The target is a DDE family transposase from Phyllobacterium bourgognense, or possibly one domain of it. The site consists of helical surfaces and loops that mix hydrophobic and charged side chains, and the binder is an antibody Fv.

Target sequence: MVNEGLGVDGPKEVGAYVSRHLECIRAVSSRYEQLLLVDKHFASEKVLAEALDAGWTLFDIQIAMKALGHDGYR

Starting design: VH: EVKLDETGGGLVQPGRPMKLSCVASGFPLELYLINWVRQSPEKGLEWVAQISPLVFDYETYYSDSVKGRFTISRDDSKSSVYLQMNNLRVEDMGIYYCTGSFEYDAYWGQGTSVTVSS VL: DVVMTQTPLSLPVSLGDQASISCRSSQSLLSDDGNTYLRWYLQKPGQSPKVLIYKVSNRASGVPDRFSGSGSGTDFTLKISRVEAEDLGVYFCSQIQHFPYTFGGGTKLEIK

Here is the predicted structure of the unmutated complex.
């Protein structure tokens, strides 16, 4: 689902589908990089909240954050 | 309303273990980093340990003064964070708080007292 | 570790006075994101610390506007424009720019 340029795009479907995790990585990575420039300590909390609101699961987000290689507290 | 509630403190002899618990209510603990911070008259406020949420693989970090002796863990299904303290020393005594942030507000529990004495 | 030094250690005031508390850090708290990660806490007697100010000058939720923070780099100040009885307690500065996180030694605000 498309937000007006200030959020995380959601999954195209509710269940499993090809490229679901790659789509989550792409949606989260762009937004997370923007948020790191705003406040490094709350970027991870904020992007997590936005991704959950968009319909991603905690598992989807865990895979995406692991692929980004960033711990959001430092 | 958001609450963090620490338990498990008390009197312990040097060299012995103790386990602290922190129970969260009023917010979804699984989304947040949680820290243990301790307070003593001699050293003031000291950060002790941190545990990340599931989305960061429950990664843990420790101050040098406790590394190798203390273990932080969490059980999100019980809305709880734990601090296992092994080989306690007199310099570990103080009030132990669990603390987390939500939208720039820092939430602290009321603390649990740890006394290390022969 | 970053050393946080507060002055004074004790600050006796009359109600209604202005109070000013200084905090200095041994390293700059300015981040690459442009923020300066300095917090102020108040610990009232028998209570845990509560955040008053984050990122130098932003008041936390519910904090009265008589509290203000200022400073940059390594020098920071908390001001209370008109001290009320509910403001009494120990004030701490803290930094979260550098790991490990560190705290000042505290300033006790008390009636003269």
């Amino acid at each position: 689902m498309v937000n007006e340029g200030l959020g995380v795009d959601g999954p195209k479907e509710v269940g499993a589908y090809v490229s679901r995790h790659l789509e989550c990585i792409r949606a989260v990575s762009s937004r997370y990089e923007q948020l790191l420039l705003v406040d490094k300590h709350f970027a991870s909390e904020k992007v997590l909240a936005e991704a959950l609101d968009a319909g991603w699961t905690l598992f989807d987000i865990q895979i995406a954050m692991k692929a980004l290689g960033h711990d959001g507290y430092r | 309303e958001v609450k963090l509630d620490e338990t498990g403190g008390g009197l312990v002899q040097p060299g012995r273990p103790m386990k602290l618990s922190c129970v969260a209510s009023g917010f979804p603990l699984e989304l947040y980093l949680i820290n243990w911070v301790r307070q003593s008259p001699e050293k003031g406020l000291e950060w002790v340990a941190q545990i990340s949420p599931l989305v960061f693989d429950y990664e843990t970090y420790y101050s040098d003064s406790v590394k190798g002796r203390f273990t932080i863990s969490r059980d999100d299904s019980k809305s709880s964070v734990y601090l296992q303290m092994n080989n306690l020393r007199v310099e570990d005594m103080g009030i132990y708080y669990c603390t987390g942030s939500f939208e720039y507000d820092a939430y602290w529990g009321q603390g649990t007292s740890v006394t290390v004495s022969s | 570790d970053v050393v946080m030094t507060q002055t004074p250690l004790s600050l006796p005031v009359s109600l209604g006075d202005q109070a000013s508390i200084s905090c200095r850090s041994s390293q700059s708290l300015l981040s690459d994101d442009g923020n300066t990660y300095l917090r102020w806490y108040l610990q009232k007697p028998g209570q845990s610390p509560k955040v008053l100010i984050y990122k130098v000058s932003n008041r936390a939720s519910g904090v009265p506007d008589r509290f203000s923070g200022s400073g940059s780099g390594t020098d920071f100040t908390l001001k209370i424009s008109r001290v009320e009885a509910e403001d009494l307690g120990v004030y701490f500065c803290s930094q979260i720019q550098h790991f490990p996180y560190t705290f000042g030694g505290g300033t006790k605000l008390e009636i003269k």

Binder residues are marked HC (heavy chain) or LC (light chain), and unmarked residues belong to the target. Numbering is sequential along each chain. All structures and effects on binding are computed, so they are plausible estimates and not measurements.

In the starting model, the first two HC binding loops meet helical residues such as L48, L52 and Q62, while the first LC loop and the third HC loop gather around the target loop from D39 to F42.

## Trial 1

Engineered into the starting design, HC D57S + HC Y104G + LC N35Y loosens predicted binding. The original residues hydrogen-bond to Q62, D39 and the V38 backbone, respectively, and HC Y104 also rests against F42. The variant cannot be placed reliably, and no single change can be blamed.

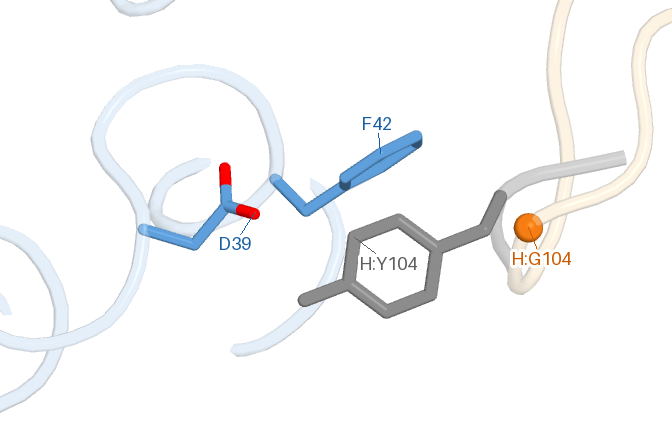
HC Y104G near target D39 and F42, overlaid on the earlier pose, with the old side chain gray, the new residue orange and the target blue. These views use one predicted model apiece and draw its polar contacts as dashes; a bond that most other predictions lack is treated as absent in the text.

## Trial 2

Under HC Y32R + LC Y37K + LC F99P, modelled binding is preserved, though in a different pose. HC 32 moves from E45 to L58, LC 99 moves from R74 to H41 and F42, and LC 37 gives up its hold on D39, K40 and H41. The new contacts may offset the lost ones. The changes are not kept.

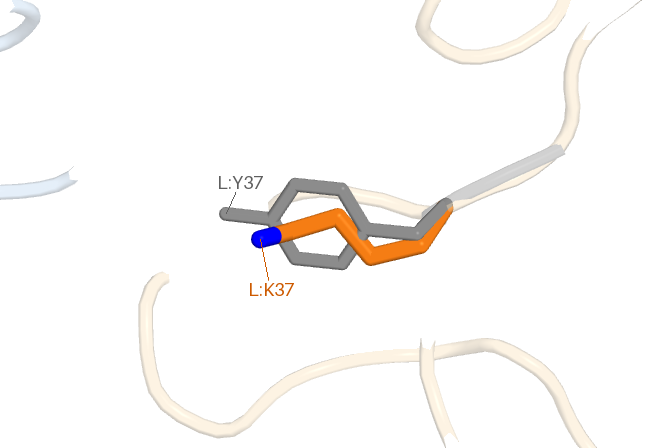
LC Y37K, with the old binder overlaid on the new pose and no target residue near enough to draw.

## Trial 3

The LC Q97E variant is predicted to associate about as readily as the best design so far. A hydrogen bond to K40 becomes a salt bridge and LC S31 also bonds to K40, while HC L54 loses its backbone bond to Q62. The charge pair brings no evident net gain, and the starting design stays.

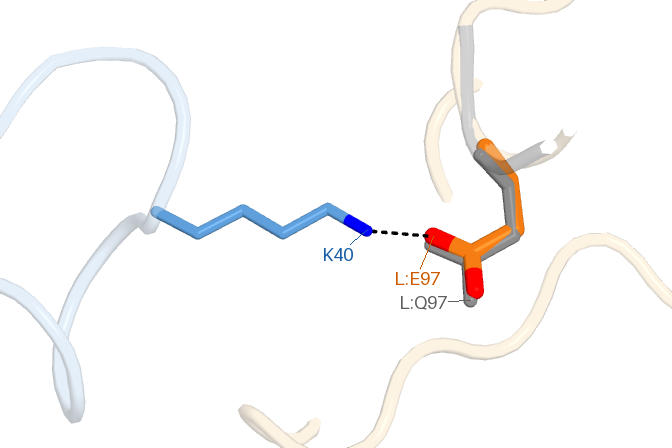
LC Q97E beside target K40.

## Trial 4

It seems from the model that HC V55M + LC N35S binds far less strongly than the best design so far. HC V55 sits among L48, I61 and Q62, where methionine may be too long, and serine may be too short to keep the bond from LC N35 to the V38 backbone. No dependable structure emerges to test either idea.

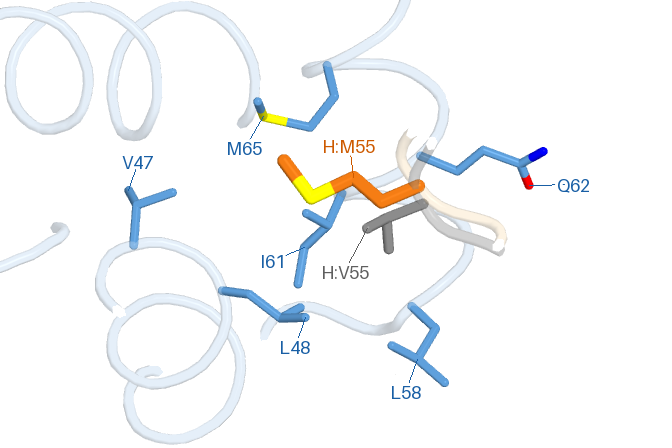
HC V55M on the earlier pose, near target L48, I61 and Q62.

## Trial 5

With HC E30K + HC Y104W, computed binding is essentially unaffected. Lysine lies against L58, which the glutamate only grazed. Tryptophan still covers D39 and F42 but lacks the hydrogen bond to D39, suggesting that aromatic packing can suffice here. Neither change is retained.

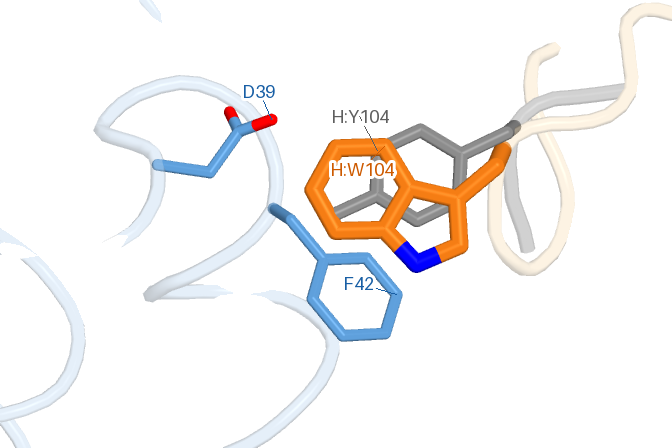
HC Y104W beside target D39 and F42.

## Trial 6

The LC Y37F variant is expected to bind much less strongly. The tyrosine hydrogen-bonds to D39 and the K40 backbone, and once its hydroxyl is removed the model finds no convincing pose. Those bonds probably anchor this binding arrangement; the variant that tolerates lysine here in trial 2 adopts another.

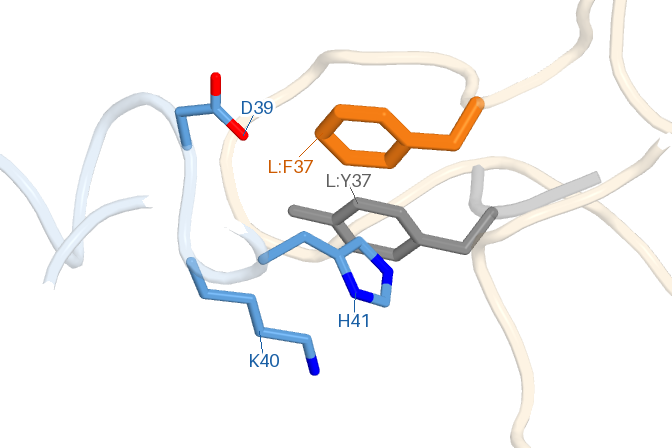
LC Y37F beside target D39, K40 and H41.

## Trial 7

Introduced together, HC S52K + HC S101N + LC Q97E tighten predicted binding, and all three are carried forward. Lysine reaches the D71 backbone from a position that had no lasting contact, and glutamate pairs with K40. HC 101 leaves F42 and only brushes E45, while HC Y104 loses its bond to D39. Since LC Q97E alone is neutral, the gain probably needs at least one HC change.

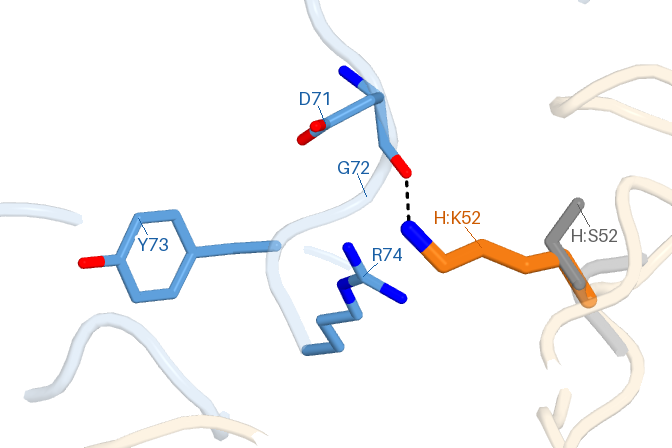
HC S52K beside target D71, G72, Y73 and R74.

## Trial 8

Modelled binding under HC E103L is improved, and the change is kept. The backbone hydrogen bond to E45 survives, and leucine adds packing against E45 and K46. Removing a negative charge near E45 while covering the aliphatic parts of these side chains plausibly helps. HC F102 also gains contact with E45, although HC K52 loses its bond to D71.

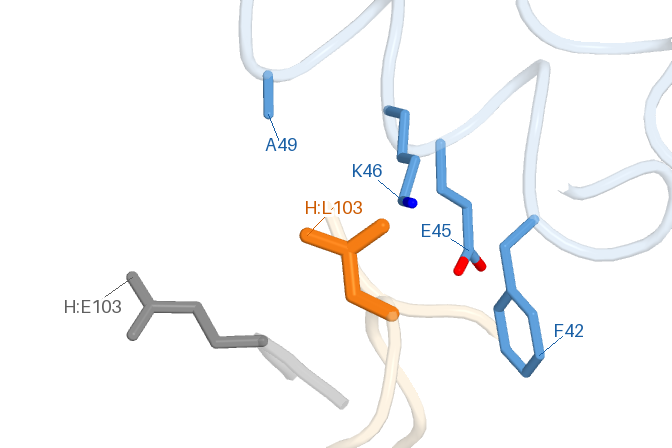
HC E103L near target E45 and K46, with the old binder overlaid on the new pose.

## Trial 9

The LC D33E + LC I96L variant is predicted to associate far less readily than the best design so far. LC D33 hydrogen-bonds to the backbone of D39 and K40, and LC I96 leans on F42. Both changes are conservative, yet the complex has no well-defined pose, which suggests that exact length or branching matters at one or both positions.

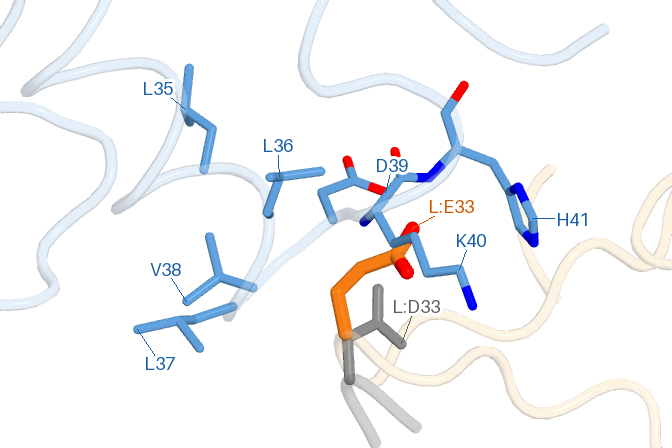
LC D33E on the earlier pose, near target V38, D39 and K40.

## Trial 10

In the model, HC L31K + HC Y104F seems to bind much less strongly. HC 31 shifts from L52 and L58 to L48 and L52, placing a charge against hydrophobic residues. Phenylalanine keeps F42 but loses the hydrogen bonds that HC Y104 now makes to D39 and K46. HC F102 also comes away from E45, L48 and A49. Either change could be responsible.

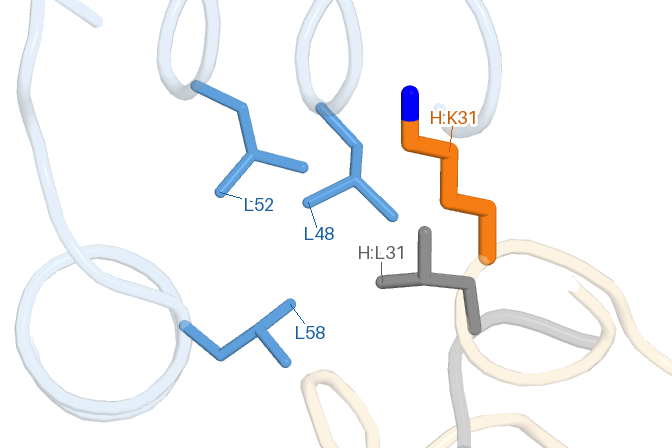
HC L31K beside target L48, L52 and L58.

## Trial 11

With HC L31F + HC L33F, computed binding suffers greatly. HC 31 keeps L52 but loses L58, and HC 33 trades R74 for G72 and Y73. New hydrogen bonds form elsewhere to E45 and D71, but HC F102 again loses its packing. The larger rings may keep the HC from seating against the helix.

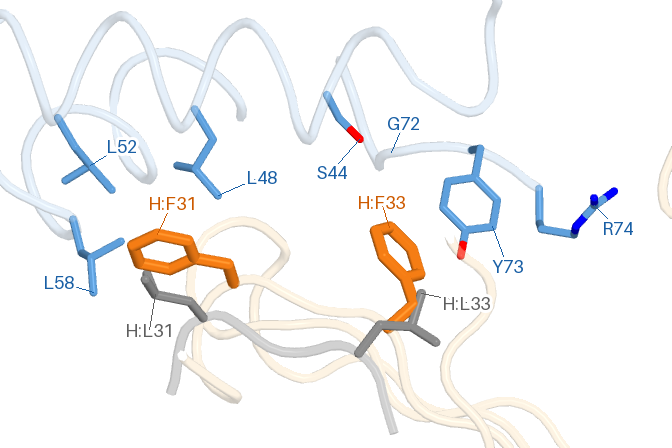
HC L31F and HC L33F with target L48, L52, L58, G72, Y73 and R74.

## Trial 12

The HC Y104A + LC D33A + LC Y37R variant is expected to bind far less strongly. All three original residues hydrogen-bond to the loop from D39 to F42, and both tyrosines touch F42. Stripping so much from one loop probably explains why no settled pose is found.

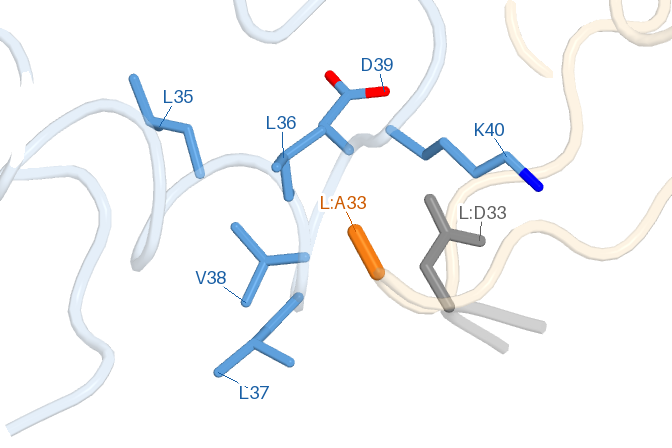
LC D33A on the earlier pose, near target V38, D39 and K40.

## Trial 13

Engineered into the best design so far, LC S31D sharply loosens predicted binding. The serine only skims K40 and H41, and the variant has no reliable pose, so the contacts do not explain the loss. A third adjacent carboxylate, beside LC D32 and LC D33, might distort the binder's loop.

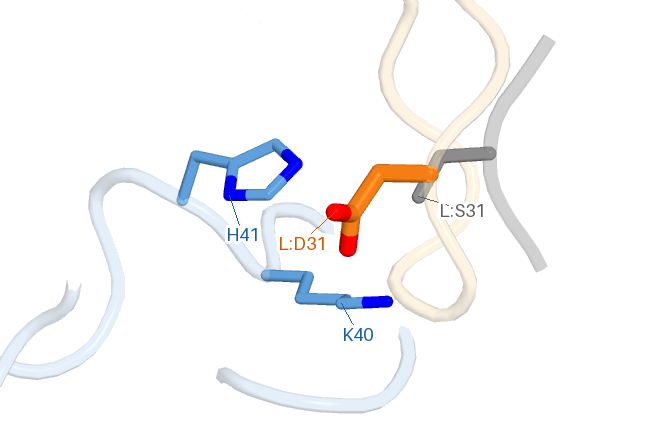
LC S31D on the earlier pose, near target K40 and H41.

## Trial 14

Modelled binding under HC L103M is severely impaired. Leucine fits against E45 and K46, whereas the methionine variant cannot be positioned with confidence. Hydrophobicity alone appears insufficient, and shape may matter, but the size of the loss is unexplained, since unbranched glutamate supports a pose in earlier designs.

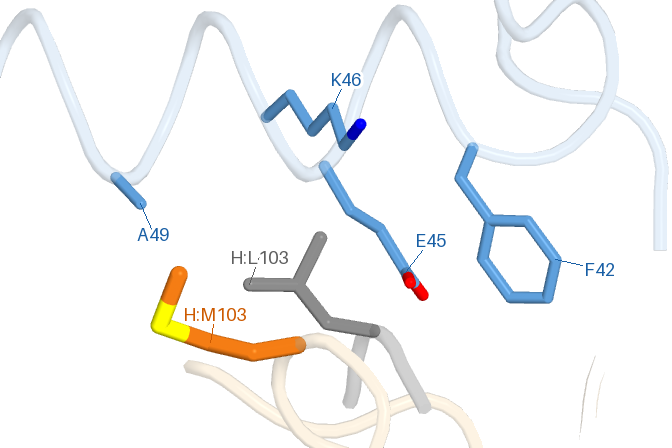
HC L103M on the earlier pose, near target E45 and K46.

## Trial 15

The HC L103H + LC N35W variant is predicted to associate far less readily. A polar ring replaces the leucine on E45 and K46, and a bulky indole replaces the amide bonded to the V38 backbone. Either could disrupt the fit, and no trustworthy structure distinguishes them.

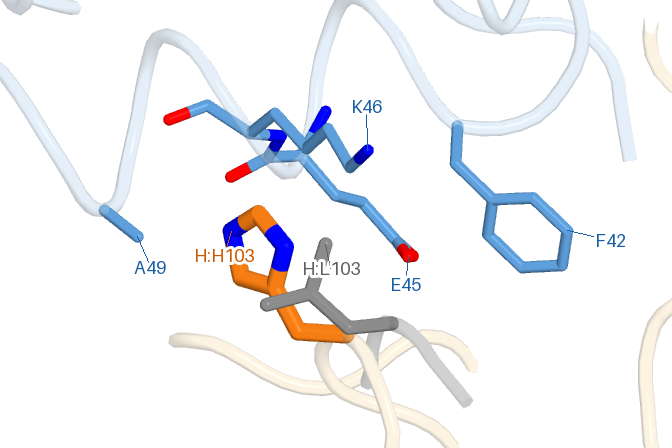
HC L103H on the earlier pose, near target E45 and K46.

## Trial 16

The prediction suggests that LC Y37W binds much less strongly than the best design so far. Tryptophan still contacts H41 and F42 but loses the hydrogen bonds to D39 and the backbone of K40 and H41. As with phenylalanine, an aromatic ring apparently cannot replace tyrosine's polar contacts.

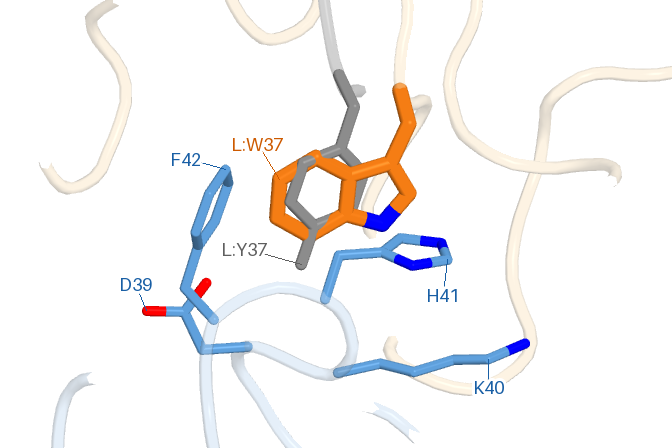
LC Y37W beside target D39, K40, H41 and F42.

## Trial 17

With HC F102V + LC E97T + LC F99L, computed binding suffers heavily. HC F102 spans E45, L48 and A49, and LC E97 hydrogen-bonds to H41, while LC F99 has no persistent contact. Shortening the first two is a plausible cause, but the variant's pose is too uncertain to confirm it.

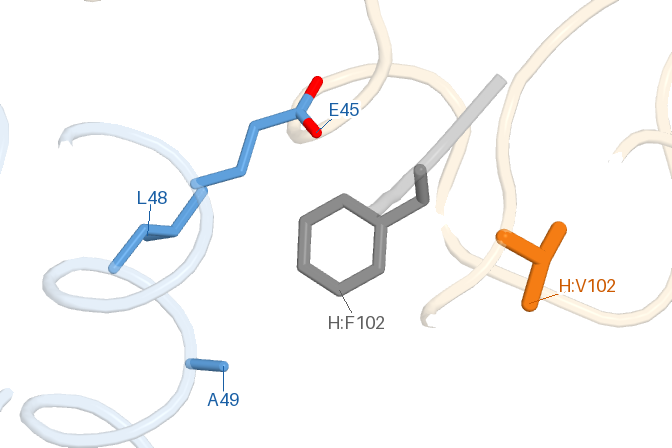
HC F102V on the earlier pose, near target E45, L48 and A49.

## Trial 18

The HC L29F + LC T36N variant is expected to bind more strongly, and both changes are kept. Neither position holds a contact with the target before or after, so the contacts give no explanation. The changes may act indirectly, by shaping the loops that present HC L31 and LC Y37.

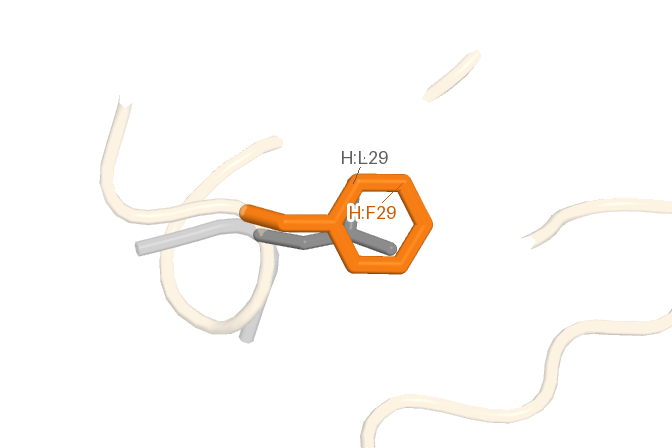
HC L29F, with no target residue near enough to draw.

## What the predictions favor

The best design overall comes from trial 18 and carries HC L29F + HC S52K + HC S101N + HC E103L + LC T36N + LC Q97E. It is predicted to bind far better than the start, with moderate confidence in the modelled interface.

Final design: VH: EVKLDETGGGLVQPGRPMKLSCVASGFPFELYLINWVRQSPEKGLEWVAQIKPLVFDYETYYSDSVKGRFTISRDDSKSSVYLQMNNLRVEDMGIYYCTGNFLYDAYWGQGTSVTVSS VL: DVVMTQTPLSLPVSLGDQASISCRSSQSLLSDDGNNYLRWYLQKPGQSPKVLIYKVSNRASGVPDRFSGSGSGTDFTLKISRVEAEDLGVYFCSQIEHFPYTFGGGTKLEIK

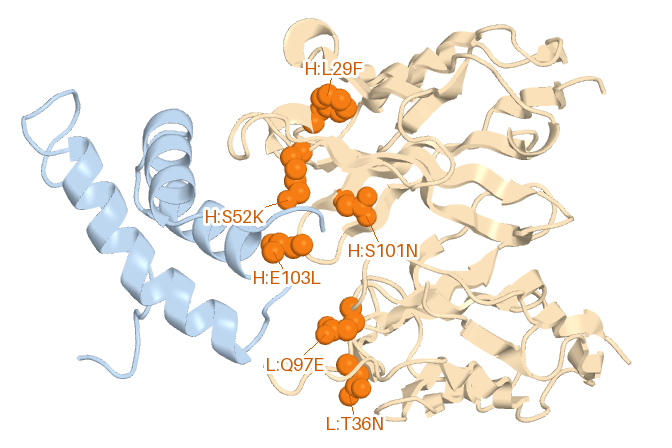
The final complex, with the target pale blue, the binder pale orange and the side chains that differ from the start as orange spheres.

At the target loop around D39 to F42, the predictions favor precisely placed hydrogen bonds. The clearest case is tyrosine at LC 37, supported by aspartate at LC 33 and asparagine at LC 35, although those two are only changed in combinations. An aromatic residue at HC 104 and isoleucine at LC 96 cover F42.

On the helices, the predictions favor well-fitted hydrophobic side chains: leucine at HC 103 against E45 and K46 and, on less direct evidence, HC L31, HC V55 and HC F102 around L48, L52 and L58. Lysine at HC 52 can reach the backbone of the target's terminal loop, though its own contribution is not isolated.

The changes to avoid are phenylalanine or tryptophan at LC 37, aspartate at LC 31 and methionine at HC 103. Charge or extra bulk at HC 31, and anything that removes the packing of HC F102, are also suspect. Chemical similarity is a poor guide on this target, since several conservative changes bring large predicted losses.